Biochemist: The target is a 4-oxalocrotonate tautomerase domain-containing protein, with this sequence: MPHLTVQIREEALDGSVEPKLIRALTEAVAAVVGEWARPVAVVELLGVPEHRWGTGGIPGRAPAPVVTLNMREGGLTHPRIPDAPARLIGSLTEAVVTVFGEAVRGDVTVLIVGVPAGRSGVGGEVV

The starting design is a 69-residue minibinder: SRRRRLLRNMRRALRYRRRAGETGLPTEAEIEAAIDFFFYFEIDEPPTPESRAAARADLRAFLREYARQ

Folding the sequences together gives this model.
């Protein structure tokens, strides 16, 4: 169930970036949680124009992507993957830097969201 | 059922690997990793020795049949 959303400057989504970023983020997750993440990881890229991005109450261009990873809570506490949240933060940040360059590193935000059992659904059913 | 979802996920993963140029069957180590991934990342249900053994048996039977096709 690894599901990623990325808010990113609209102009950064130029047709050539998207496949690279989707692949890099998918590989970043798999590097931490295992290869079986590759066939199931979902990545959604959401372009945000500069007039719709605000920081401190002021509209302005996003300095770097914001990455949100949603995954099952039990995976974040997997007994054989120590420090999974911290490792995922680092891995996902590297994926963004690989695509956009070192200059963005300090501004990349990564959020790790654990979904408890009973809180995800597909087709109207809890899964 | 849990068995049905396990096998569906493995079939999907094998299709993915084939598109990426991988045609071999998962190794025993990869099968164990797939069982772990299923219980912790697909259904968020910690395995027991019994459910792990059942999942292993189900995957092995499925892969034997898959290999004959």
């Amino acid at each position: 169930m690894p599901h990623l959303t990325v808010q990113i400057r609209e102009e950064a989504l130029d047709g050539s970036v998207e496949p690279k970023l989707i692949r890099a983020l998918t590989e970043a997750v798999a590097a931490v949680v295992g290869e079986w993440a590759r066939p199931v990881a979902v990545v959604e890229l959401l372009g945000v124009p500069e007039h719709r991005w605000g920081t401190g109450g002021i509209p302005g261009r996003a300095p770097a992507p914001v990455v949100t990873l949603n995954m099952r809570e039990g995976g974040l506490t997997h007994p054989r993957i120590p420090d999974a949240p911290a490792r995922l933060i680092g891995s996902l940040t590297e994926a963004v830097v690989t695509v956009f360059g070192e200059a963005v590193r300090g501004d990349v935000t990564v959020l790790i969201v654990g979904v408890p059992a009973g809180r995800s659904g597909v087709g109207g059913e809890v899964v | 059922s849990r068995r049905r979802r396990l096998l569906r996920n493995m079939r999907r993963a094998l299709r993915y690997r084939r598109r990426a140029g991988e045609t071999g069957l998962p190794t025993e180590a990869e099968i164990e990793a797939a069982i772990d991934f299923f219980f912790y990342f697909e259904i968020d249900e910690p395995p027991t020795p019994e459910s792990r053994a059942a999942a292993r048996a189900d995957l092995r039977a499925f892969l034997r049949e898959y290999a004959r096709q």

Where do the two meet?

Structural biologist: The structures and binding effects here all come from computation, not measurement. The binder's first two helices gather around target Trp36 and Pro39. At the end of helix 2, binder Phe41 lies among target Val33, Met71, Gly75, His78 and Ile81, and the following loop runs past target Arg72.

Biochemist: In that loop, binder Asp44 touches target Arg72 and hydrogen-bonds to the backbone of target Gly74. Does the D44K variant bind more tightly than the starting design?

Structural biologist: No, predicted binding is far weaker, so the start remains the incumbent, our best design so far. The variant cannot be placed reliably on the target. Putting a positive charge beside target Arg72 probably turns attraction into repulsion.

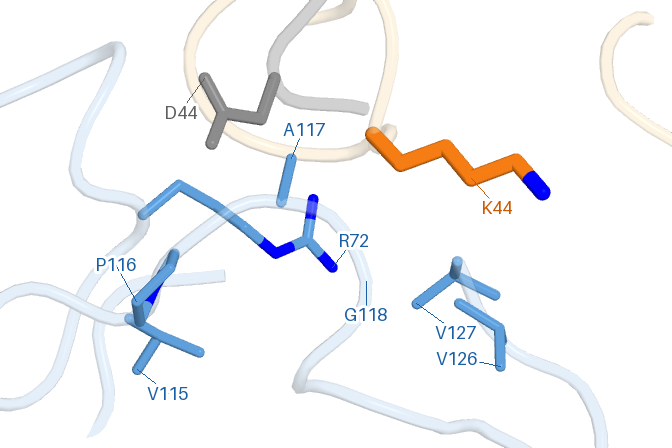
D44K near target Arg72, Ala117 and Gly118, with the old side chain gray, the new one orange and target residues blue. Only one of the repeated predictions is pictured each time, with dashes for its possible hydrogen bonds; the text goes by what most predictions agree on, which may be fewer bonds.

Biochemist: Binder Tyr16, in helix 1, rests against target Arg38 and Pro39. Is the Y16W variant a stronger binder than the incumbent?

Structural biologist: Yes, it is predicted to be stronger, and Y16W is carried forward. The tryptophan meets the same target residues. Its broader ring may cover more of the proline and the arginine's hydrocarbon stem.

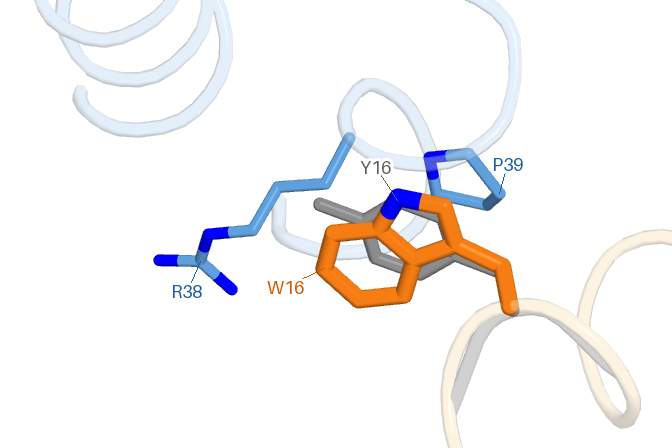
Y16W beside target Arg38 and Pro39.

Biochemist: Binder Ala34, in helix 2, touches target Trp36. Binder Asp44 now lies against target Arg72 and Ala117 and bonds to the Gly118 backbone. Is the binder worse after A34L/D44N?

Structural biologist: Yes, it is computed to bind far worse. Binder Leu34 still meets target Trp36, but binder Met10 and Pro26 lose that contact. The asparagine keeps its neighbours while shifting its hydrogen bonds to the backbones of target Gly74 and Val115. Crowding by leucine, loss of the negative charge, or both could be responsible.

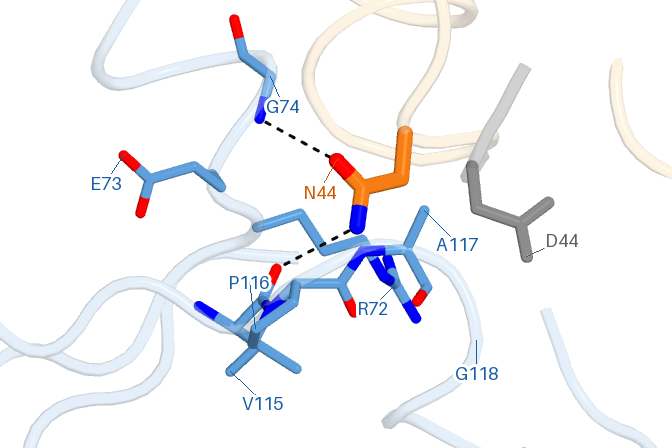
D44N among target Arg72, Gly74, Val115 and Ala117.

Biochemist: Binder Glu42, at the end of helix 2, bonds through its backbone to target Arg72. With Ala34 again replaced beside target Trp36, would A34L/E42P tighten or loosen the grip?

Structural biologist: Loosen it greatly, by prediction, leaving no dependable bound arrangement. Proline lacks an amide hydrogen and restricts the backbone, so it may distort the helix end, though the leucine could also be at fault.

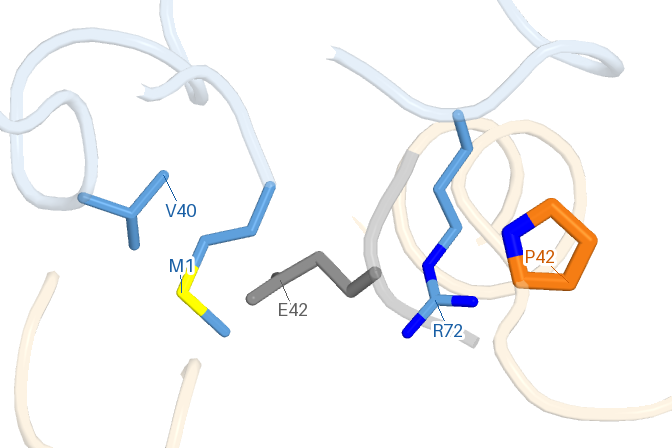
E42P laid onto the earlier design's pose, near target Met1, Val40 and Arg72.

Biochemist: Would A34L/D44S, changing the alanine by target Trp36 and the aspartate by target Arg72, be a step backward?

Structural biologist: Yes, modelled binding worsens sharply. The serine hydrogen-bonds to target Arg72 and the Val127 backbone, yet binder Met10 and Pro26 again leave target Trp36. That recurring loss suggests leucine disturbs the fit around the ring, but its effect cannot be separated from removing the aspartate.

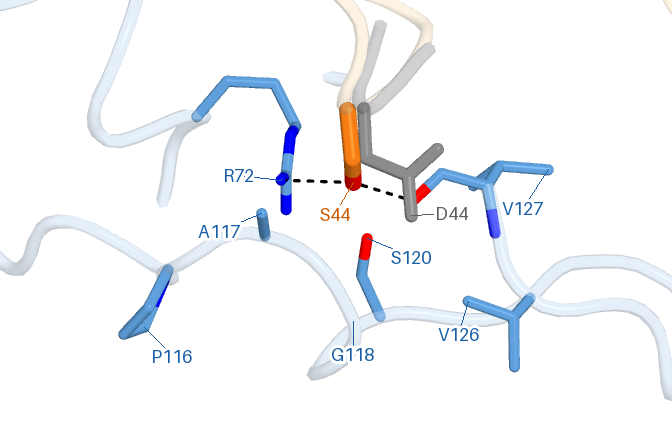
D44S with target Arg72, Ala117 and Val127.

Biochemist: Binder Arg17 in helix 1 leans on target Trp36, which binder Ala33 in helix 2 only grazes. Does R17I/A33L outperform the incumbent?

Structural biologist: No, it is predicted to underperform badly, and its position on the target is uncertain. Isoleucine may lack the reach of arginine, or leucine may crowd the tryptophan.

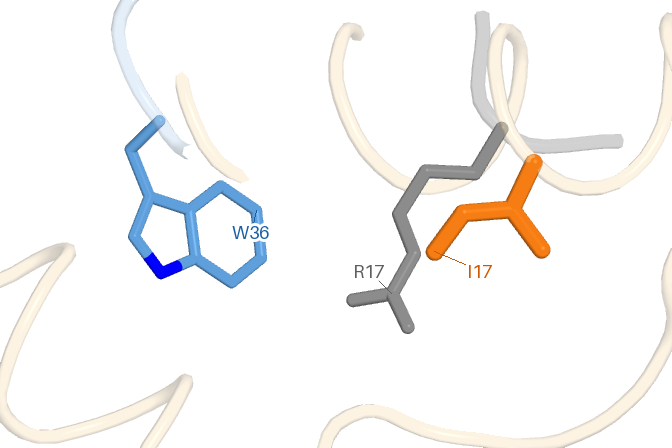
R17I laid onto the earlier design's pose, beside target Trp36.

Biochemist: W16M/D44Y replaces the ring against target Arg38 and Pro39 and the aspartate by target Arg72, Ala117 and Gly118. Does this variant bind more tightly?

Structural biologist: No, computed binding is much weaker, with no trustworthy complex to inspect. Methionine gives up a flat surface, and tyrosine puts a bulky neutral ring where a small acid was. Either could hurt.

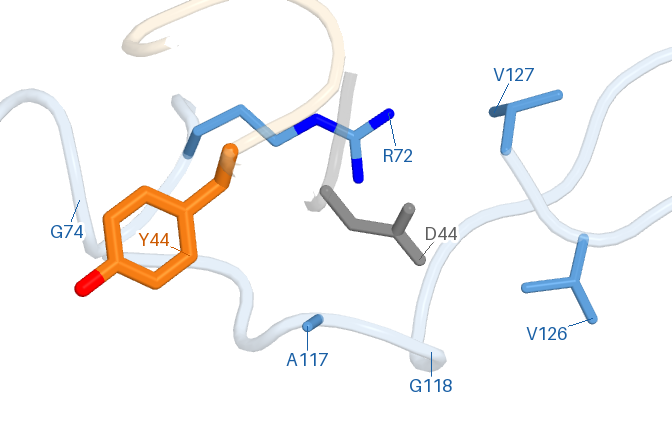
D44Y near target Arg72, Ala117 and Gly118.

Biochemist: Binder Asn9, in helix 1, has no consistent partner, while Phe37 in helix 2 contacts target Pro2, Trp36, Ala37 and Val40. Is N9F/F37Y a stronger binder?

Structural biologist: Yes, stronger in the predictions, and both substitutions join Y16W in the incumbent. Binder Phe9 reaches target Trp36 and Val40, while binder Tyr37 retains the old contacts except Pro2. Binder Glu42 also gains a hydrogen bond to the backbone of target Met1. Burying more hydrophobic surface is a plausible reason, although neither substitution is tested alone.

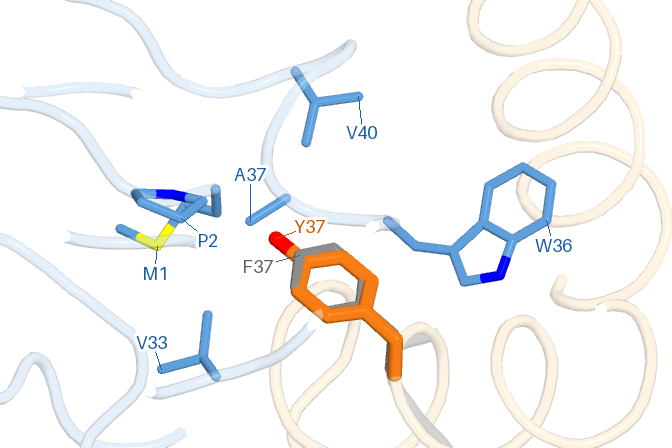
F37Y among target Pro2, Trp36, Ala37 and Val40.

Biochemist: In helix 1, binder Arg5 touches target Val127 and sits near the like-charged target Arg72, while binder Trp16 covers target Arg38 and Pro39. Is the binder worse after R5V/W16A?

Structural biologist: Yes, it is expected to bind far worse. The valine finds no lasting contact, and the alanine hardly reaches target Pro39. Shortening both side chains probably sacrifices more packing than any relief of repulsion can repay.

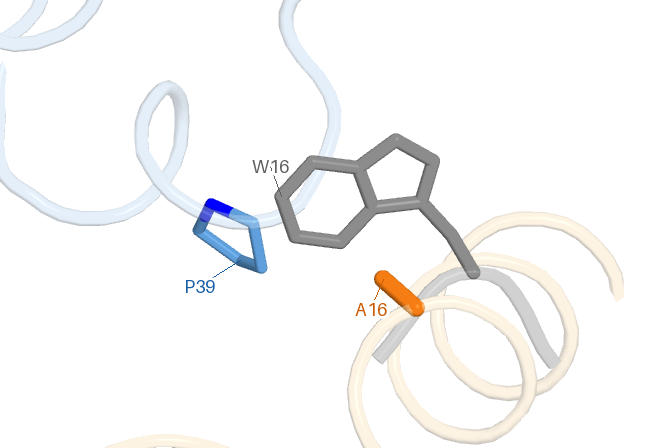
W16A near target Pro39, with the old binder laid onto the new pose.

Biochemist: Binder Ala33 skims target Trp36, and binder Tyr37 nestles against target Trp36, Ala37 and Val40. Would A33M/Y37R tighten or loosen the grip?

Structural biologist: Loosen it severely, in the model, and no clear docking emerges. Arginine would bring a charge into a hydrophobic patch, and methionine may add bulk where there is little room.

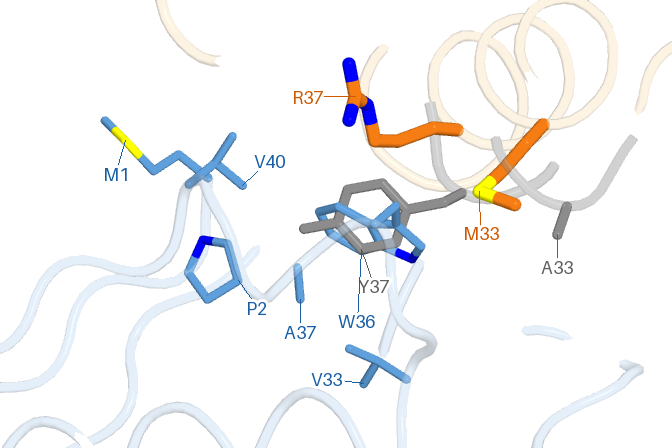
A33M/Y37R with target Trp36, Ala37 and Val40.

Biochemist: Y37L/E42F changes that same tyrosine along with binder Glu42, which hydrogen-bonds with target Met1 and Arg72. Would it be a step backward?

Structural biologist: Yes, predicted binding worsens greatly, and the new contacts cannot be read with confidence. Leucine is hydrophobic but may not fill the space of a ring, and a phenylalanine side chain cannot replace the glutamate's hydrogen bond.

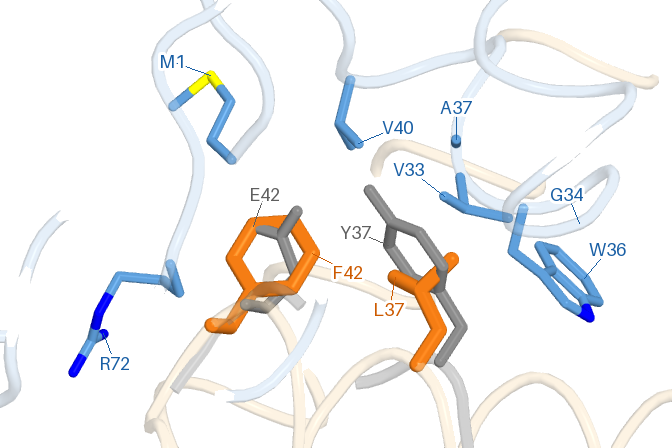
Y37L/E42F near target Met1, Trp36, Val40 and Arg72.

Biochemist: Binder Pro26, in the loop between the first two helices, touches target Trp36. Does P26Y outperform the incumbent?

Structural biologist: No, it underperforms in the predictions. The tyrosine still meets target Trp36, but binder Arg17 no longer does. The larger ring may displace that arginine, or the loop may miss proline's rigidity.

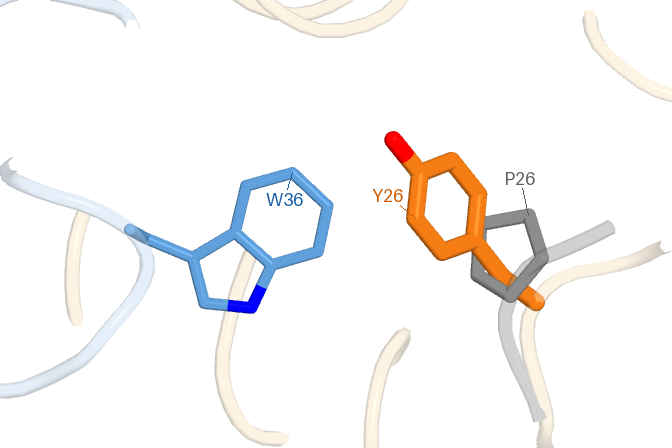
P26Y beside target Trp36.

Biochemist: Binder Ala34 adjoins target Trp36, and binder Phe41 sits among target Val33, Met71, Gly75, His78 and Ile81. Does A34Y/F41D bind more tightly?

Structural biologist: No, modelled binding is far weaker, without a credible placement. Aspartate would pay heavily to shed its water in that largely nonpolar pocket, and tyrosine may not fit where alanine does.

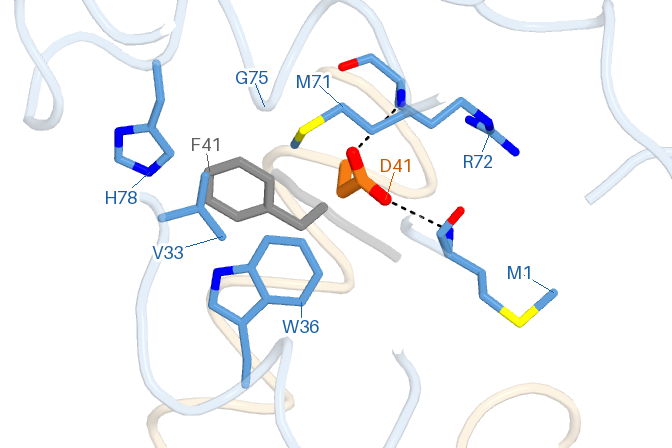
F41D among target Val33, Met71, Gly75 and His78.

Biochemist: A34V/E42N makes smaller changes to the alanine by target Trp36 and the glutamate bonded to target Met1 and Arg72. Is it a stronger binder?

Structural biologist: No, it is computed to be much weaker, and how it would sit is unresolved. Branched valine suits a helix less well than alanine, while the shorter, neutral asparagine may not reach target Met1.

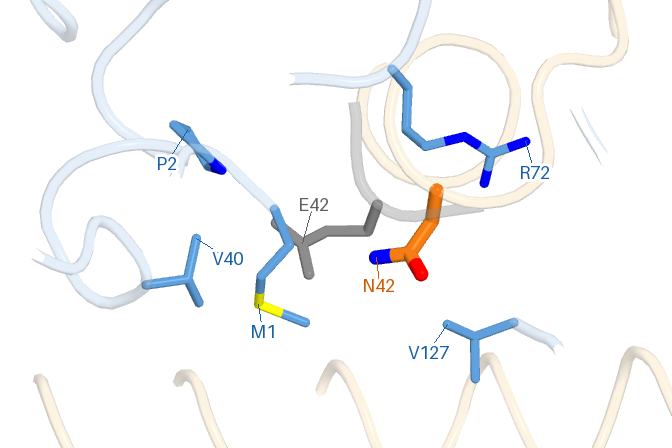
E42N near target Met1, Pro2 and Arg72.

Biochemist: Binder Arg5 lies against target Val127 and near target Arg72, which binder Ile43 just brushes from the loop. Is the binder worse after R5H/I43D?

Structural biologist: No, it is predicted to bind better, and both substitutions enter the incumbent. The histidine keeps the contact with target Val127, and the aspartate still makes only glancing contact with Arg72. Elsewhere, binder Arg4 gains a salt bridge to target Glu125, and binder Tyr40 regains a backbone hydrogen bond to target Gly75. Both substitutions make the binder less positive near target Arg72, which may explain the gain.

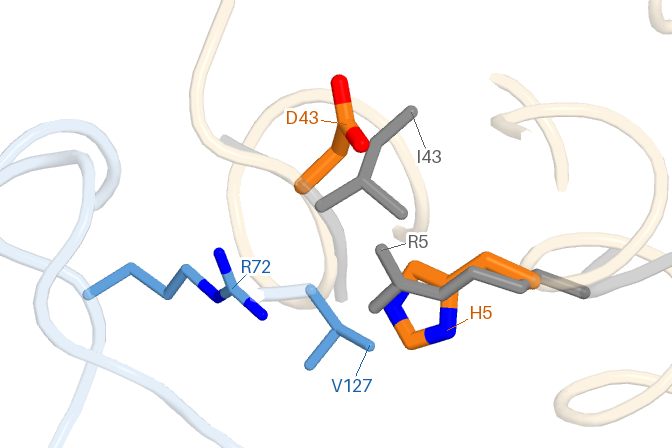
R5H/I43D with target Arg72 and Val127.

Biochemist: Binder Asp44 now forms a salt bridge with target Arg72, touches Ala117 and bonds to the Gly118 backbone. Would D44E tighten or loosen the grip?

Structural biologist: Loosen it, according to the model. Glutamate keeps the contacts with target Ala117 and Gly118 and adds Val127, but loses the salt bridge. The charge is unchanged, so the extra methylene probably carries it out of position.

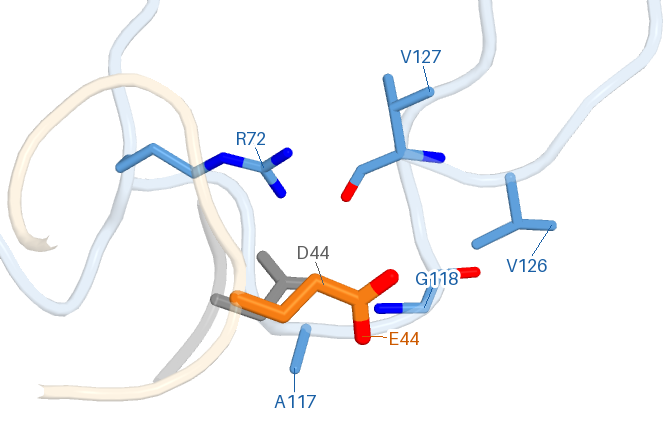
D44E among target Arg72, Ala117, Gly118 and Val127.

Biochemist: Binder Met10 in helix 1 contacts target Trp36, and binder Arg52 in helix 3 sits near another positive charge, target Arg80. Would M10E/R52W be a step backward?

Structural biologist: Yes, expected binding falls steeply, and no well-defined complex results. Placing an acid against the target's tryptophan may outweigh any relief of repulsion, though the new bulk at binder position 52 could be harmful too.

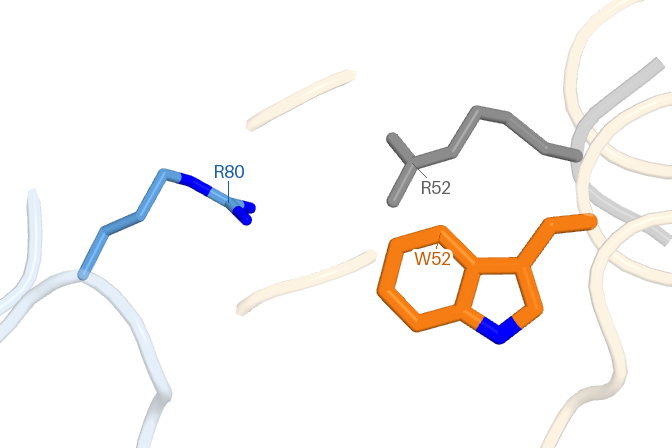
R52W laid onto the earlier design's pose, beside target Arg80.

Biochemist: In helix 2, binder Glu30 touches target Trp36 and bonds to it through its own backbone. Binder Tyr40 lies against target His78 and Pro79, with a backbone bond to Gly75. Does E30R/Y40F outperform the incumbent?

Structural biologist: No, it underperforms by a wide predicted margin. The arginine meets target Pro39 instead, and the phenylalanine contacts target Trp36, His78 and Ile81. Binder Asp44 loses both its salt bridge and its hydrogen bond to target Gly118. That suggests a broader shift of the interface, which either substitution might cause.

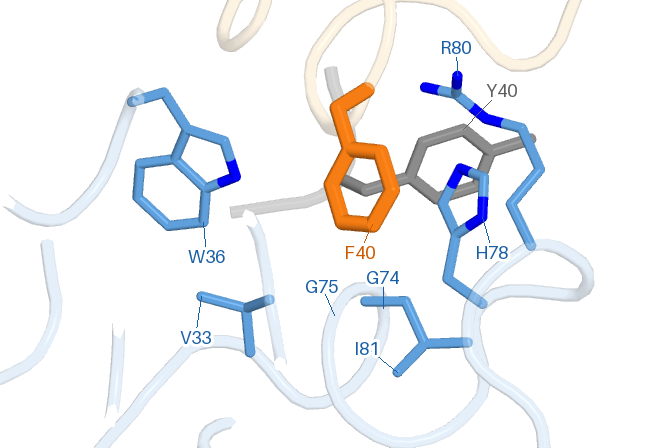
Y40F among target Trp36, Gly75, His78 and Ile81.

Biochemist: Which design comes out best overall?

Structural biologist: The one carrying R5H/N9F/Y16W/F37Y/I43D, which has a confidently modelled interface and is predicted to bind far better than the start: SRRRHLLRFMRRALRWRRRAGETGLPTEAEIEAAIDYFFYFEDDEPPTPESRAAARADLRAFLREYARQ

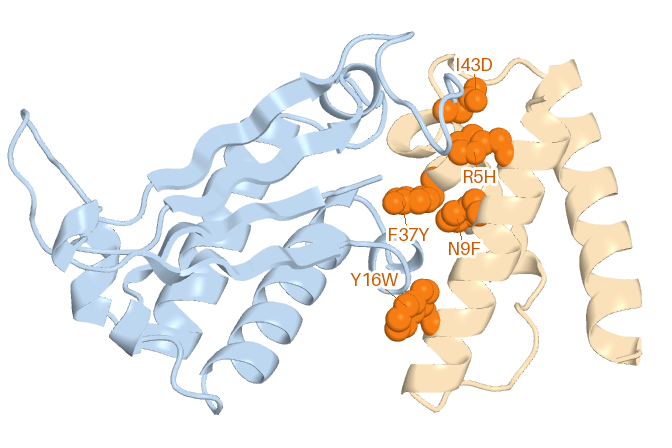
The final complex, with the target pale blue, the binder pale orange and side chains that differ from the start as orange spheres.

Biochemist: What does this target want from a binder?

Structural biologist: The predictions favor a close hydrophobic wrap around target Trp36, Pro39 and Val40, with aromatic rings at binder positions 9, 16 and 37, supported by Met10, Arg17, Pro26 and a small Ala34. They also favor keeping binder Phe41 in its nonpolar pocket and Tyr40 against target His78 and Pro79. Near target Arg72 they favor an acidic stretch at binder positions 42 to 44, with aspartate at 44, where length appears to matter as well as charge.

They argue against charges in the hydrophobic patches, a positive residue at binder position 44, a smaller side chain at 16, and extra bulk at 26, 33 or 34. Only the preferences for binder Trp16, Pro26 and Asp44 rest on single substitutions; the rest come from paired changes and are less certain.